# Designing a minibinder against shikimate kinase

The surface covered here, on a shikimate kinase from Eubacteriales, is a patch of helices and loops where aromatic and aliphatic side chains lie among polar and charged ones. The binder is a helical protein of 64 residues. All structures and binding outcomes below come from computation, not from measurement.

Target sequence: MRKQNIILIGMSGAGKSTLGVILAKRMGYDFIDTDLLIQQKYGKLLQTIIDEEGNQEFARKEEALLSEIMFEQTIISTGGSAVYYEKAMEHLKTQGIIVYLAVPFAEILRRIGSPENRGILIPTGFTLEDVCRQREPLYLQYADIVLPVGKEETEMTVRRLQREIEQKSRALSDKYKQEGLEAGNTIITVSD

Starting binder: SREEVQAAARELFRKLSAQDQPKLIRHYIDNPDGDPSGYEFEDAKELFKDPDVVDALMGVILRI

Modelled complex:
Amino acid sequence: MRKQNIILIGMSGAGKSTLGVILAKRMGYDFIDTDLLIQQKYGKLLQTIIDEEGNQEFARKEEALLSEIMFEQTIISTGGSAVYYEKAMEHLKTQGIIVYLAVPFAEILRRIGSPENRGILIPTGFTLEDVCRQREPLYLQYADIVLPVGKEETEMTVRRLQREIEQKSRALSDKYKQEGLEAGNTIITVSD
Amino acid sequence: SREEVQAAARELFRKLSAQDQPKLIRHYIDNPDGDPSGYEFEDAKELFKDPDVVDALMGVILRI
Repeated sequence: MRKQNIILIGMSGAGKSTLGVILAKRMGYDFIDTDLLIQQKYGKLLQTIIDEEGNQEFARKEEALLSEIMFEQTIISTGGSAVYYEKAMEHLKTQGIIVYLAVPFAEILRRIGSPENRGILIPTGFTLEDVCRQREPLYLQYADIVLPVGKEETEMTVRRLQREIEQKSRALSDKYKQEGLEAGNTIITVSD
Repeated sequence: SREEVQAAARELFRKLSAQDQPKLIRHYIDNPDGDPSGYEFEDAKELFKDPDVVDALMGVILRI
């Protein structure tokens, strides 16, 4: 965990930034929102990039930023569409543990109506449901941890997540030690 | 109309599998003129010919 990041993926409304900030405080990690990083890098709000340069250039910019992230001990909150960028996701897999915040569709629909949403007008829940359903296999494909998020208090959800991360980190550390011992034993047995 | 374009974008989206969507976005990024000639999605080929439909689809899926 000391040199790994925690990368949060999931639909808009899943609570990635809210849970991420709380988790960062508990772990002593930094917190970064990739939407904010994009805005900082290009000097424009996301909507301004889209309005002035179009969806295609926004996608190009988002993929490029996600593909070059280099942080340590940071909770990284990604946009809901990050999983569509295969190049970016392959890079993020090398940067840390990927956590999918799995929120039931009914809860996503309820949250999208809040002022904290990205301002996307969803005149029918039908389109949002199709996006949620069709995107979930991609989230599952990349996730190292799938965290179901229900109606429990946010603090309890963060505590569950922190425990899952610690268990995953110990398992990875134990695997590397075992592989290192096997390589070291091979080297030792060829001793001069 | 805008409503007709949005409806066509939804139809296009429903025809794409989860595995097709990253490929579509890769093509979209790499081909600034929106020419679908390299796509294998014959069932949706006519929808891909309209750059307004493709852009409307991208405006939905990239922002959610």

Each round makes replacements in the binder and compares the result with the current lead, the best design up to that point.

Round 1. Ala18Glu alters a helix 2 residue resting on target Pro137, and Met58Asp a helix 4 residue grazing target Asn55. If both are introduced, binding is predicted to weaken sharply, and the starting design remains the lead. No reliable pose emerges. A carboxylate may suit the nonpolar proline poorly, but either new charge could be responsible.

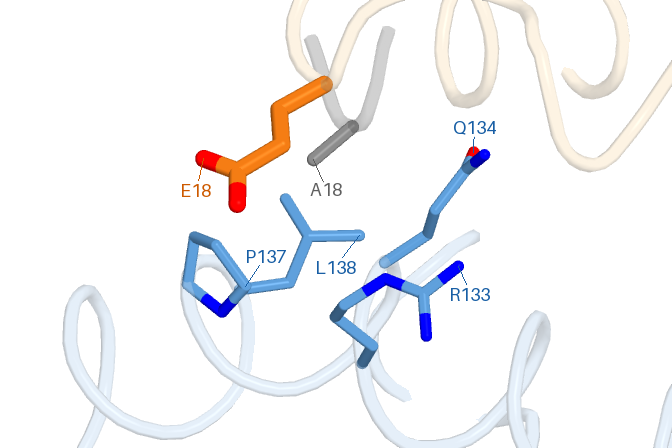
Ala18Glu, laid onto the earlier pose, near target Arg133, Gln134, Pro137 and Leu138, with the old side chain gray, the new one orange and target residues blue. Each close-up shows one of several predicted models, with close polar atoms joined by dashes; only those that persist from model to model count as bonds in the text.

Round 2. Arg14Lys changes the salt-bridge partner of target Asp130, while Ala18Leu enlarges the residue on target Pro137. Relative to the current lead, the pair seems to strongly disfavor modelled complex formation and is dropped. Lys14 holds no lasting contact, and Leu18 only brushes target Gln134. Lysine may not reproduce arginine's geometry, and leucine may be too bulky.

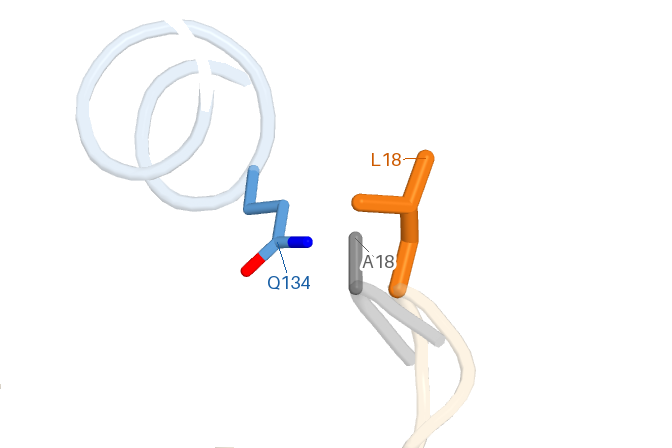
Ala18Leu beside target Gln134, with the old binder laid onto the new pose.

Round 3. Leu16Asn changes a loop residue skimming target Gln134, and Arg26Pro removes a salt bridge to target Glu63. Under this variant, interaction is expected to be heavily disfavored, so the lead stands. The binder finds no dependable placement, plausibly because proline both deletes the charge and distorts helix 2, although Asn16 may contribute.

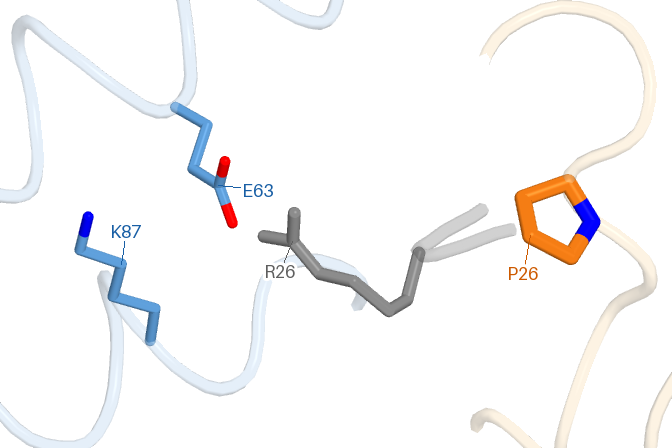
Arg26Pro, laid onto the earlier pose, near target Glu63 and Lys87.

Round 4. Leu16Asn, beside target Gln134, now accompanies Tyr28Asn. Binder Tyr28 lies against target Asn55 and Gln56 and hydrogen bonds with the latter. With these replacements, the predicted binding falls far below the current lead's, and neither is kept. The pose is again uncertain. Losing the ring could matter, as could Asn16, which this round shares with the previous one.

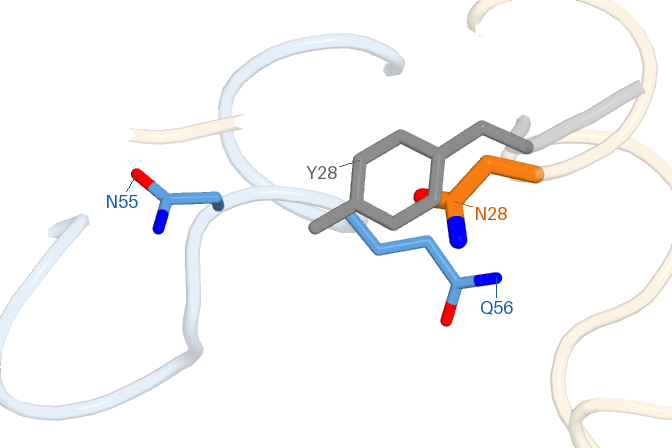
Tyr28Asn beside target Asn55 and Gln56.

Round 5. Ser17Thr and Pro36Phe both fall in loops, where Ser17 just reaches target Gln134 and Pro36 has no stable target contact. The modelled complex suggests that the pair tightens binding, making this the current lead. Neither new residue engages the target steadily. Binder Gly34 gains a backbone hydrogen bond to target Gln56, while binder Ile25 leaves target Tyr84, so the benefit may be indirect.

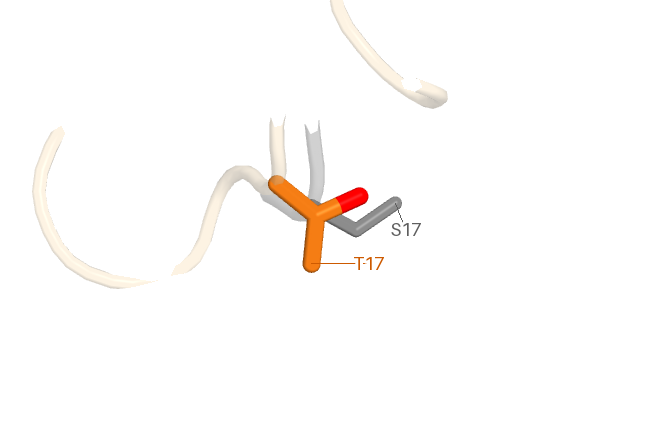
Ser17Thr, with no target residue near enough to draw.

Round 6. Ala18Gln lengthens the residue on target Pro137 and Leu138. Tyr28Phe removes the hydroxyl from a ring covering target Asn55, Gln56 and Ala59. If both are made, predicted binding weakens greatly, and they are discarded. Gln18 keeps alanine's partners, but Phe28 loses Ala59 and the hydrogen bond to the Gln56 backbone. The hydroxyl may anchor the ring, though crowding at position 18 is also possible.

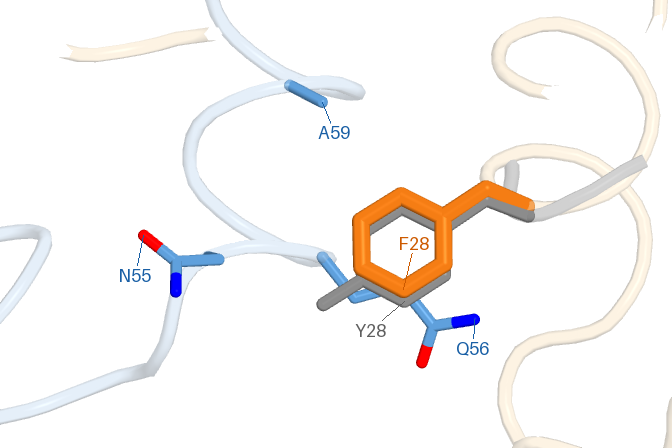
Tyr28Phe beside target Asn55, Gln56 and Ala59.

Round 7. Pro32Leu and Asp33Glu change loop residues at the fringe of target Gln56. Val60His alters a contact with target Pro123 and Phe126, and Ile64Thr a residue touching target Val131, with backbone hydrogen bonds to target Ser12 and Arg135. Against the current lead, the set seems to strongly disfavor the computed complex and is rejected. No convincing pose remains. More polar side chains at 60 and 64 may undermine hydrophobic packing, but the effects cannot be separated.

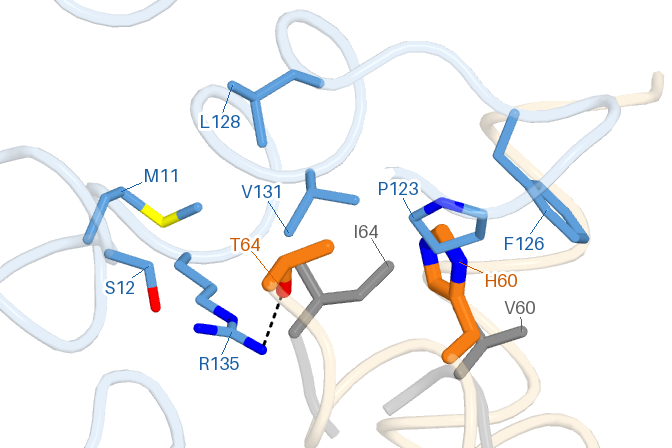
Ile64Thr and Val60His among target Met11, Ser12, Pro123, Phe126, Leu128, Val131 and Arg135.

Round 8. Ile25Met changes a residue against target Tyr85, and Ile61Leu one against target Tyr84. Under this variant, interaction is predicted to be favored, and it becomes the current lead. Met25 spans both tyrosines, while Leu61 adds target Val131 and retains a backbone hydrogen bond to target Arg135. Side chains without a branch next to the backbone probably fit this nonpolar surface better, even though some hydrogen bonds elsewhere disappear.

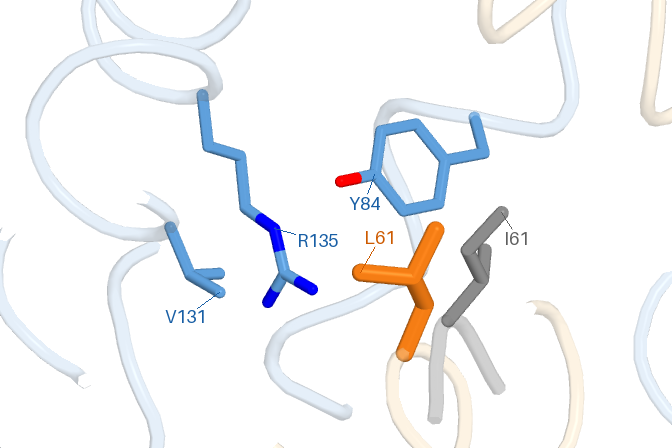
Ile61Leu beside target Tyr84, Val131 and Arg135.

Round 9. Ala18Pro changes the residue on target Pro137 and Leu138. Gln21Phe replaces one that touches target Tyr84 and hydrogen bonds to target Gln134. With both, the binder is predicted to rank alongside the current lead, which stays. Pro18 meets Gln134 and Pro137, and Phe21 lies against Tyr84 and Gln134. Aromatic packing may offset the lost hydrogen bond, and proline is often tolerated at a helix's start.

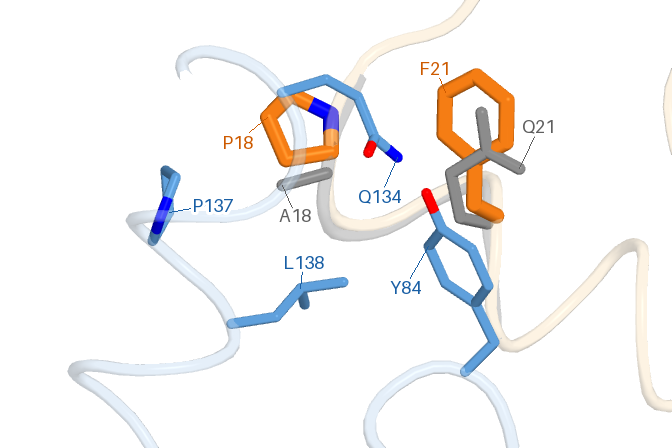
Ala18Pro and Gln21Phe near target Tyr84, Gln134, Pro137 and Leu138.

Round 10. Phe13Asn removes a helix 1 ring nestled among target Phe126, Asp130, Val131 and Gln134. Val60Leu enlarges the residue on target Pro123 and Phe126. The modelled complex suggests looser binding, so neither is adopted. Asn13 adds a hydrogen bond to Gln134, but both new residues pack only against Phe126. The polar gain apparently fails to repay the lost packing.

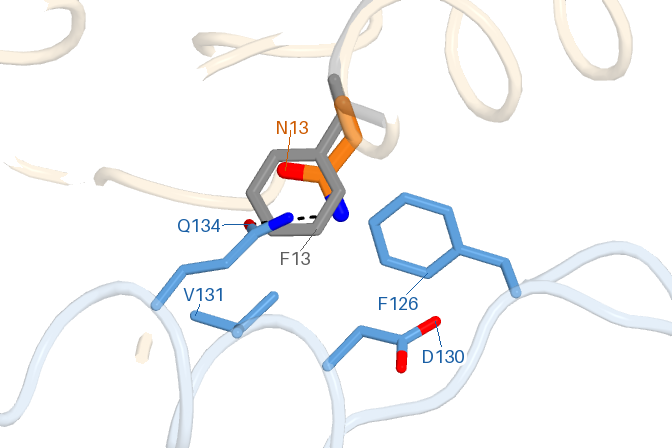
Phe13Asn among target Phe126, Asp130, Val131 and Gln134.

Round 11. Ala18Ser adds a hydroxyl beside target Pro137 and Leu138, and Met25Leu shortens the residue across target Tyr84 and Tyr85. If these are introduced, binding is expected to weaken, leaving the lead unchanged. Ser18 hydrogen bonds with target Gln134, and Leu25 retains both tyrosines. However, Ser18 lacks the Leu138 contact and binder Leu62 slips off target Asn55 and Ala59, which may outweigh the new bonds.

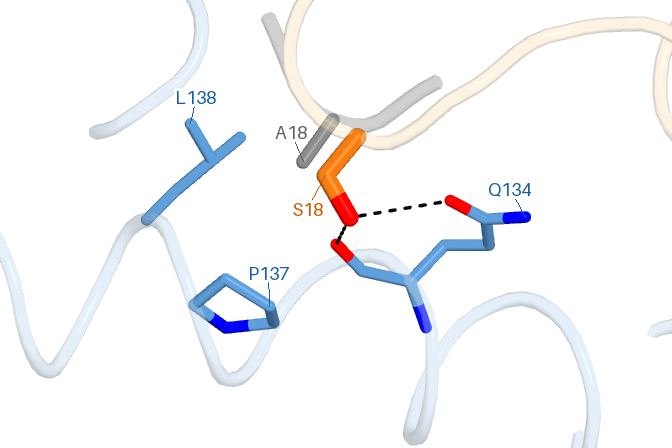
Ala18Ser near target Gln134, Pro137 and Leu138.

Round 12. Pro22Glu puts a charge on target Tyr84 and Leu138, while Tyr28Val removes the ring over target Asn55, Gln56 and Ala59. Compared with the current lead, the pair seems to make predicted complex formation much less favorable and is set aside. Glu22 hydrogen bonds to target Tyr142 but also touches target Glu86, a possible source of repulsion. Val28 reaches only Gln56, presumably being too short to cover the patch.

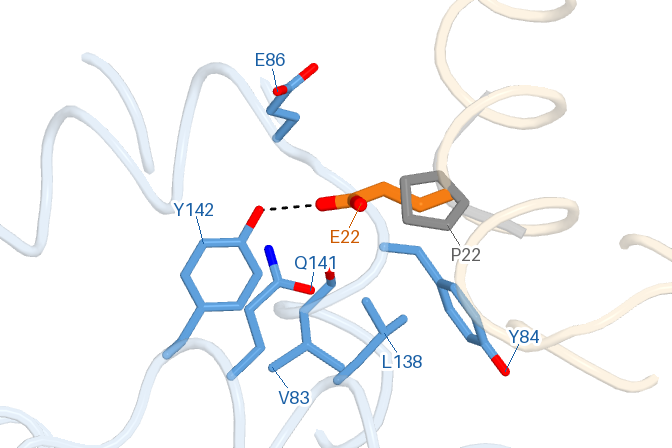
Pro22Glu among target Val83, Tyr84, Glu86, Leu138, Gln141 and Tyr142.

Round 13. Phe13Pro replaces the ring contacting target Phe126, Asp130, Val131 and Gln134. Leu62Phe enlarges a residue on target Asn55, Phe58 and Ala59. Under this variant, computed interaction is strongly disfavored, and the lead holds. Phe62 keeps leucine's partners, whereas Pro13 loses Val131 and Gln134. The proline is the likelier cause, since it also may bend helix 1.

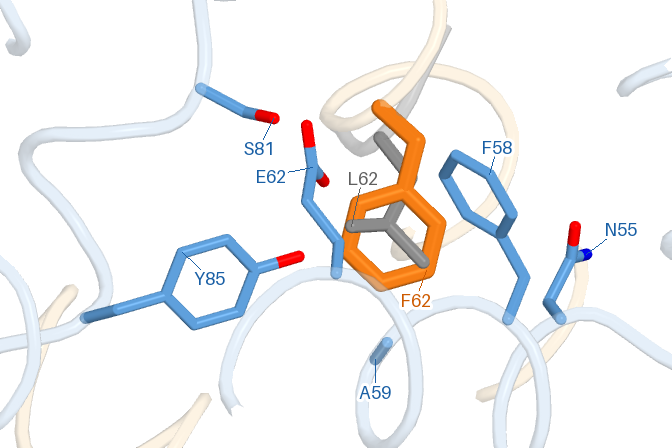
Leu62Phe among target Asn55, Phe58, Ala59, Glu62, Ser81 and Tyr85.

Round 14. Ala18Pro and Gln21Phe return, at the sites touching target Pro137 and Tyr84 respectively. They are joined by Tyr39Phe and Phe48Val, where neither old residue steadily contacts the target. With all four, the binder is predicted to rank above the current lead and takes its place. Pro18 and Phe21 pack as in round 9, where they made little difference. This points to Phe39, Val48 or both, perhaps acting through the binder's fold, since neither gains a lasting target contact.

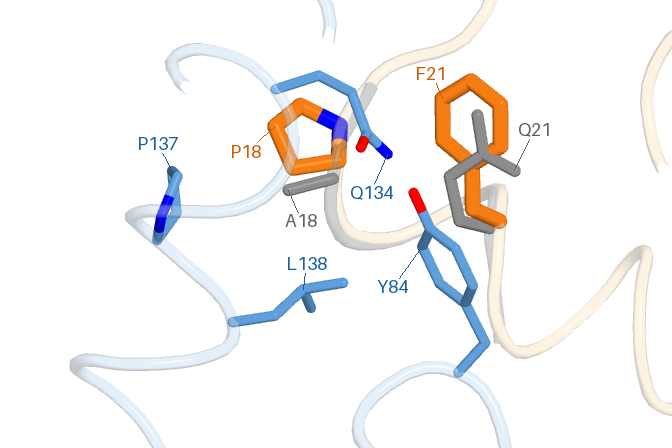
Ala18Pro and Gln21Phe beside target Tyr84, Gln134, Pro137 and Leu138.

Round 15. Met25Arg brings a charge to target Tyr84 and Tyr85, and Leu61Ile restores the original residue where leucine touches target Tyr84 and Val131. The modelled complex suggests that binding loosens, so Met25 and Leu61 stay. Arg25 retains both tyrosines and hydrogen bonds to Tyr85, but Ile61 misses Val131. Together with round 8, this hints that reaching Val131 helps, although arginine may carry its own cost.

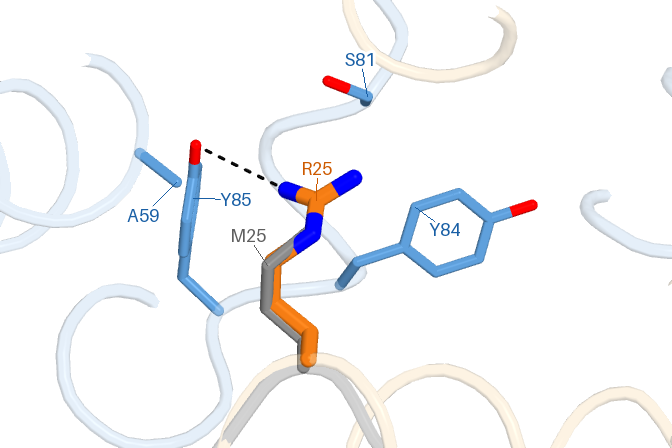
Met25Arg near target Ala59, Ser81, Tyr84 and Tyr85.

Round 16. Phe13Arg, Phe21Asn and Leu61Asn put polar groups in place of residues that together cover target Tyr84, Phe126, Val131 and Gln134. Arg63Phe replaces a residue that touches target Ile50 and hydrogen bonds to target Asn55. If all are introduced, predicted binding weakens sharply, and none is retained. The pose moves, and Asn61 leaves Tyr84 and Val131. Arg13 forms a salt bridge with target Asp130 and Asn21 a hydrogen bond with Gln134, seemingly too little to replace the hydrophobic contacts.

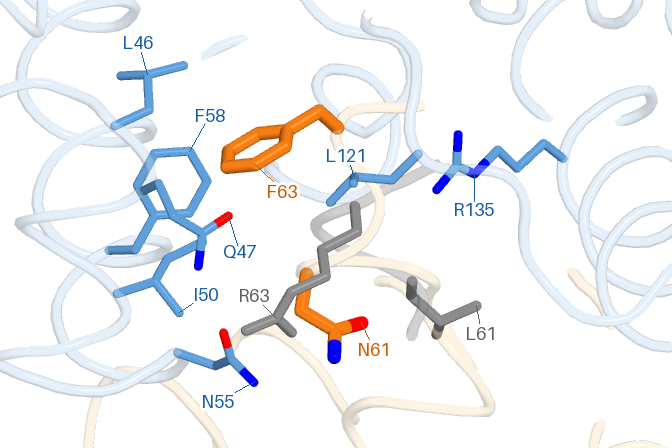
Arg63Phe and Leu61Asn among target Leu46, Gln47, Ile50, Asn55, Phe58, Leu121 and Arg135.

Round 17. Gln6Asn shortens a residue grazing target Pro123, and Leu61Phe enlarges the one on target Tyr84 and Val131. Tyr28His and Ile29Thr alter neighbors that together cover target Asn55, Gln56, Ala59, Arg60, Glu63 and Tyr85. Relative to the current lead, the set seems to strongly disfavor the modelled complex and is dropped. Phe61 keeps its partners and Asn6 has none. His28 retains only Gln56 and Thr29 only Arg60, so reduced coverage by helix 2 is a likely cause.

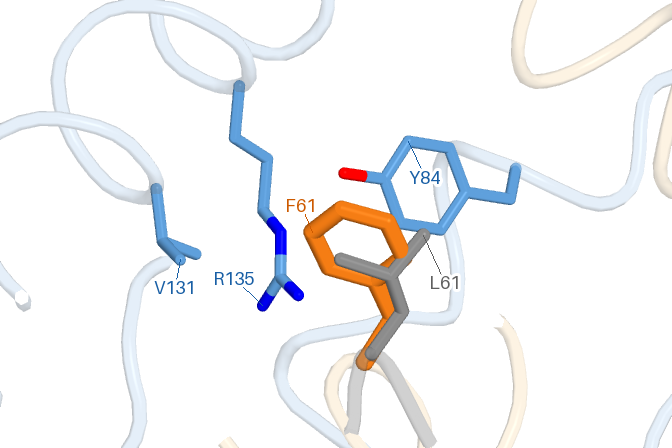
Leu61Phe beside target Tyr84, Val131 and Arg135.

Round 18. His27Leu in helix 2 and Phe41Pro in a loop replace residues without persistent target contacts. Under this variant, interaction is predicted to be favored, and it becomes the current lead. Neither new residue engages the target steadily, so contacts do not explain the gain.

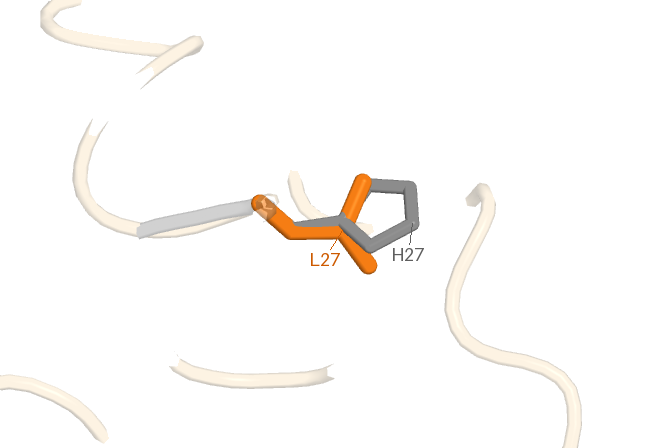
His27Leu, with no target residue close enough to show.

The round 18 design is the best overall, with a confidently modelled interface and far better predicted binding than the start. It carries the replacements from rounds 5, 8, 14 and 18.

Final binder: SREEVQAAARELFRKLTPQDFPKLMRLYIDNPDGDFSGFEPEDAKELVKDPDVVDALMGVLLRI

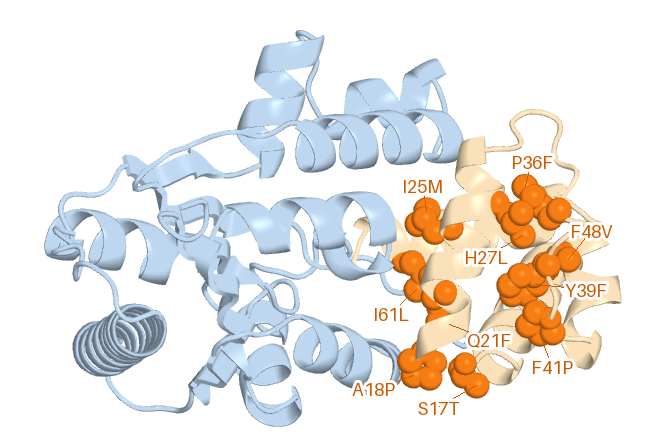
The whole final complex, with the target pale blue, the binder pale orange and side chains that differ from the start as orange spheres.

Because replacements come in groups, preferences at single positions are inferences. The predictions favor broad nonpolar coverage of this target: binder Phe13 against target Phe126 and Val131, binder Met25 across target Tyr84 and Tyr85, and binder Leu61 bridging target Tyr84 and Val131. Binder Tyr28, with both ring and hydroxyl, and the aliphatic Ile29 cover the stretch from target Asn55 to Glu63. Binder Val60, Leu62 and Ile64 extend the hydrophobic surface, while binder Arg26 pairs with target Glu63. The favored designs have compact alanine or proline at binder position 18, proline at 22, and glutamine or phenylalanine at 21.

The predictions argue against bulk or charge at binder position 18, proline within the contacting helices at 13 or 26, and trading hydrophobic packing for an extra hydrogen bond or salt bridge. They also favor exploring binder positions off the interface, where several of the gains arise without a direct contact to account for them.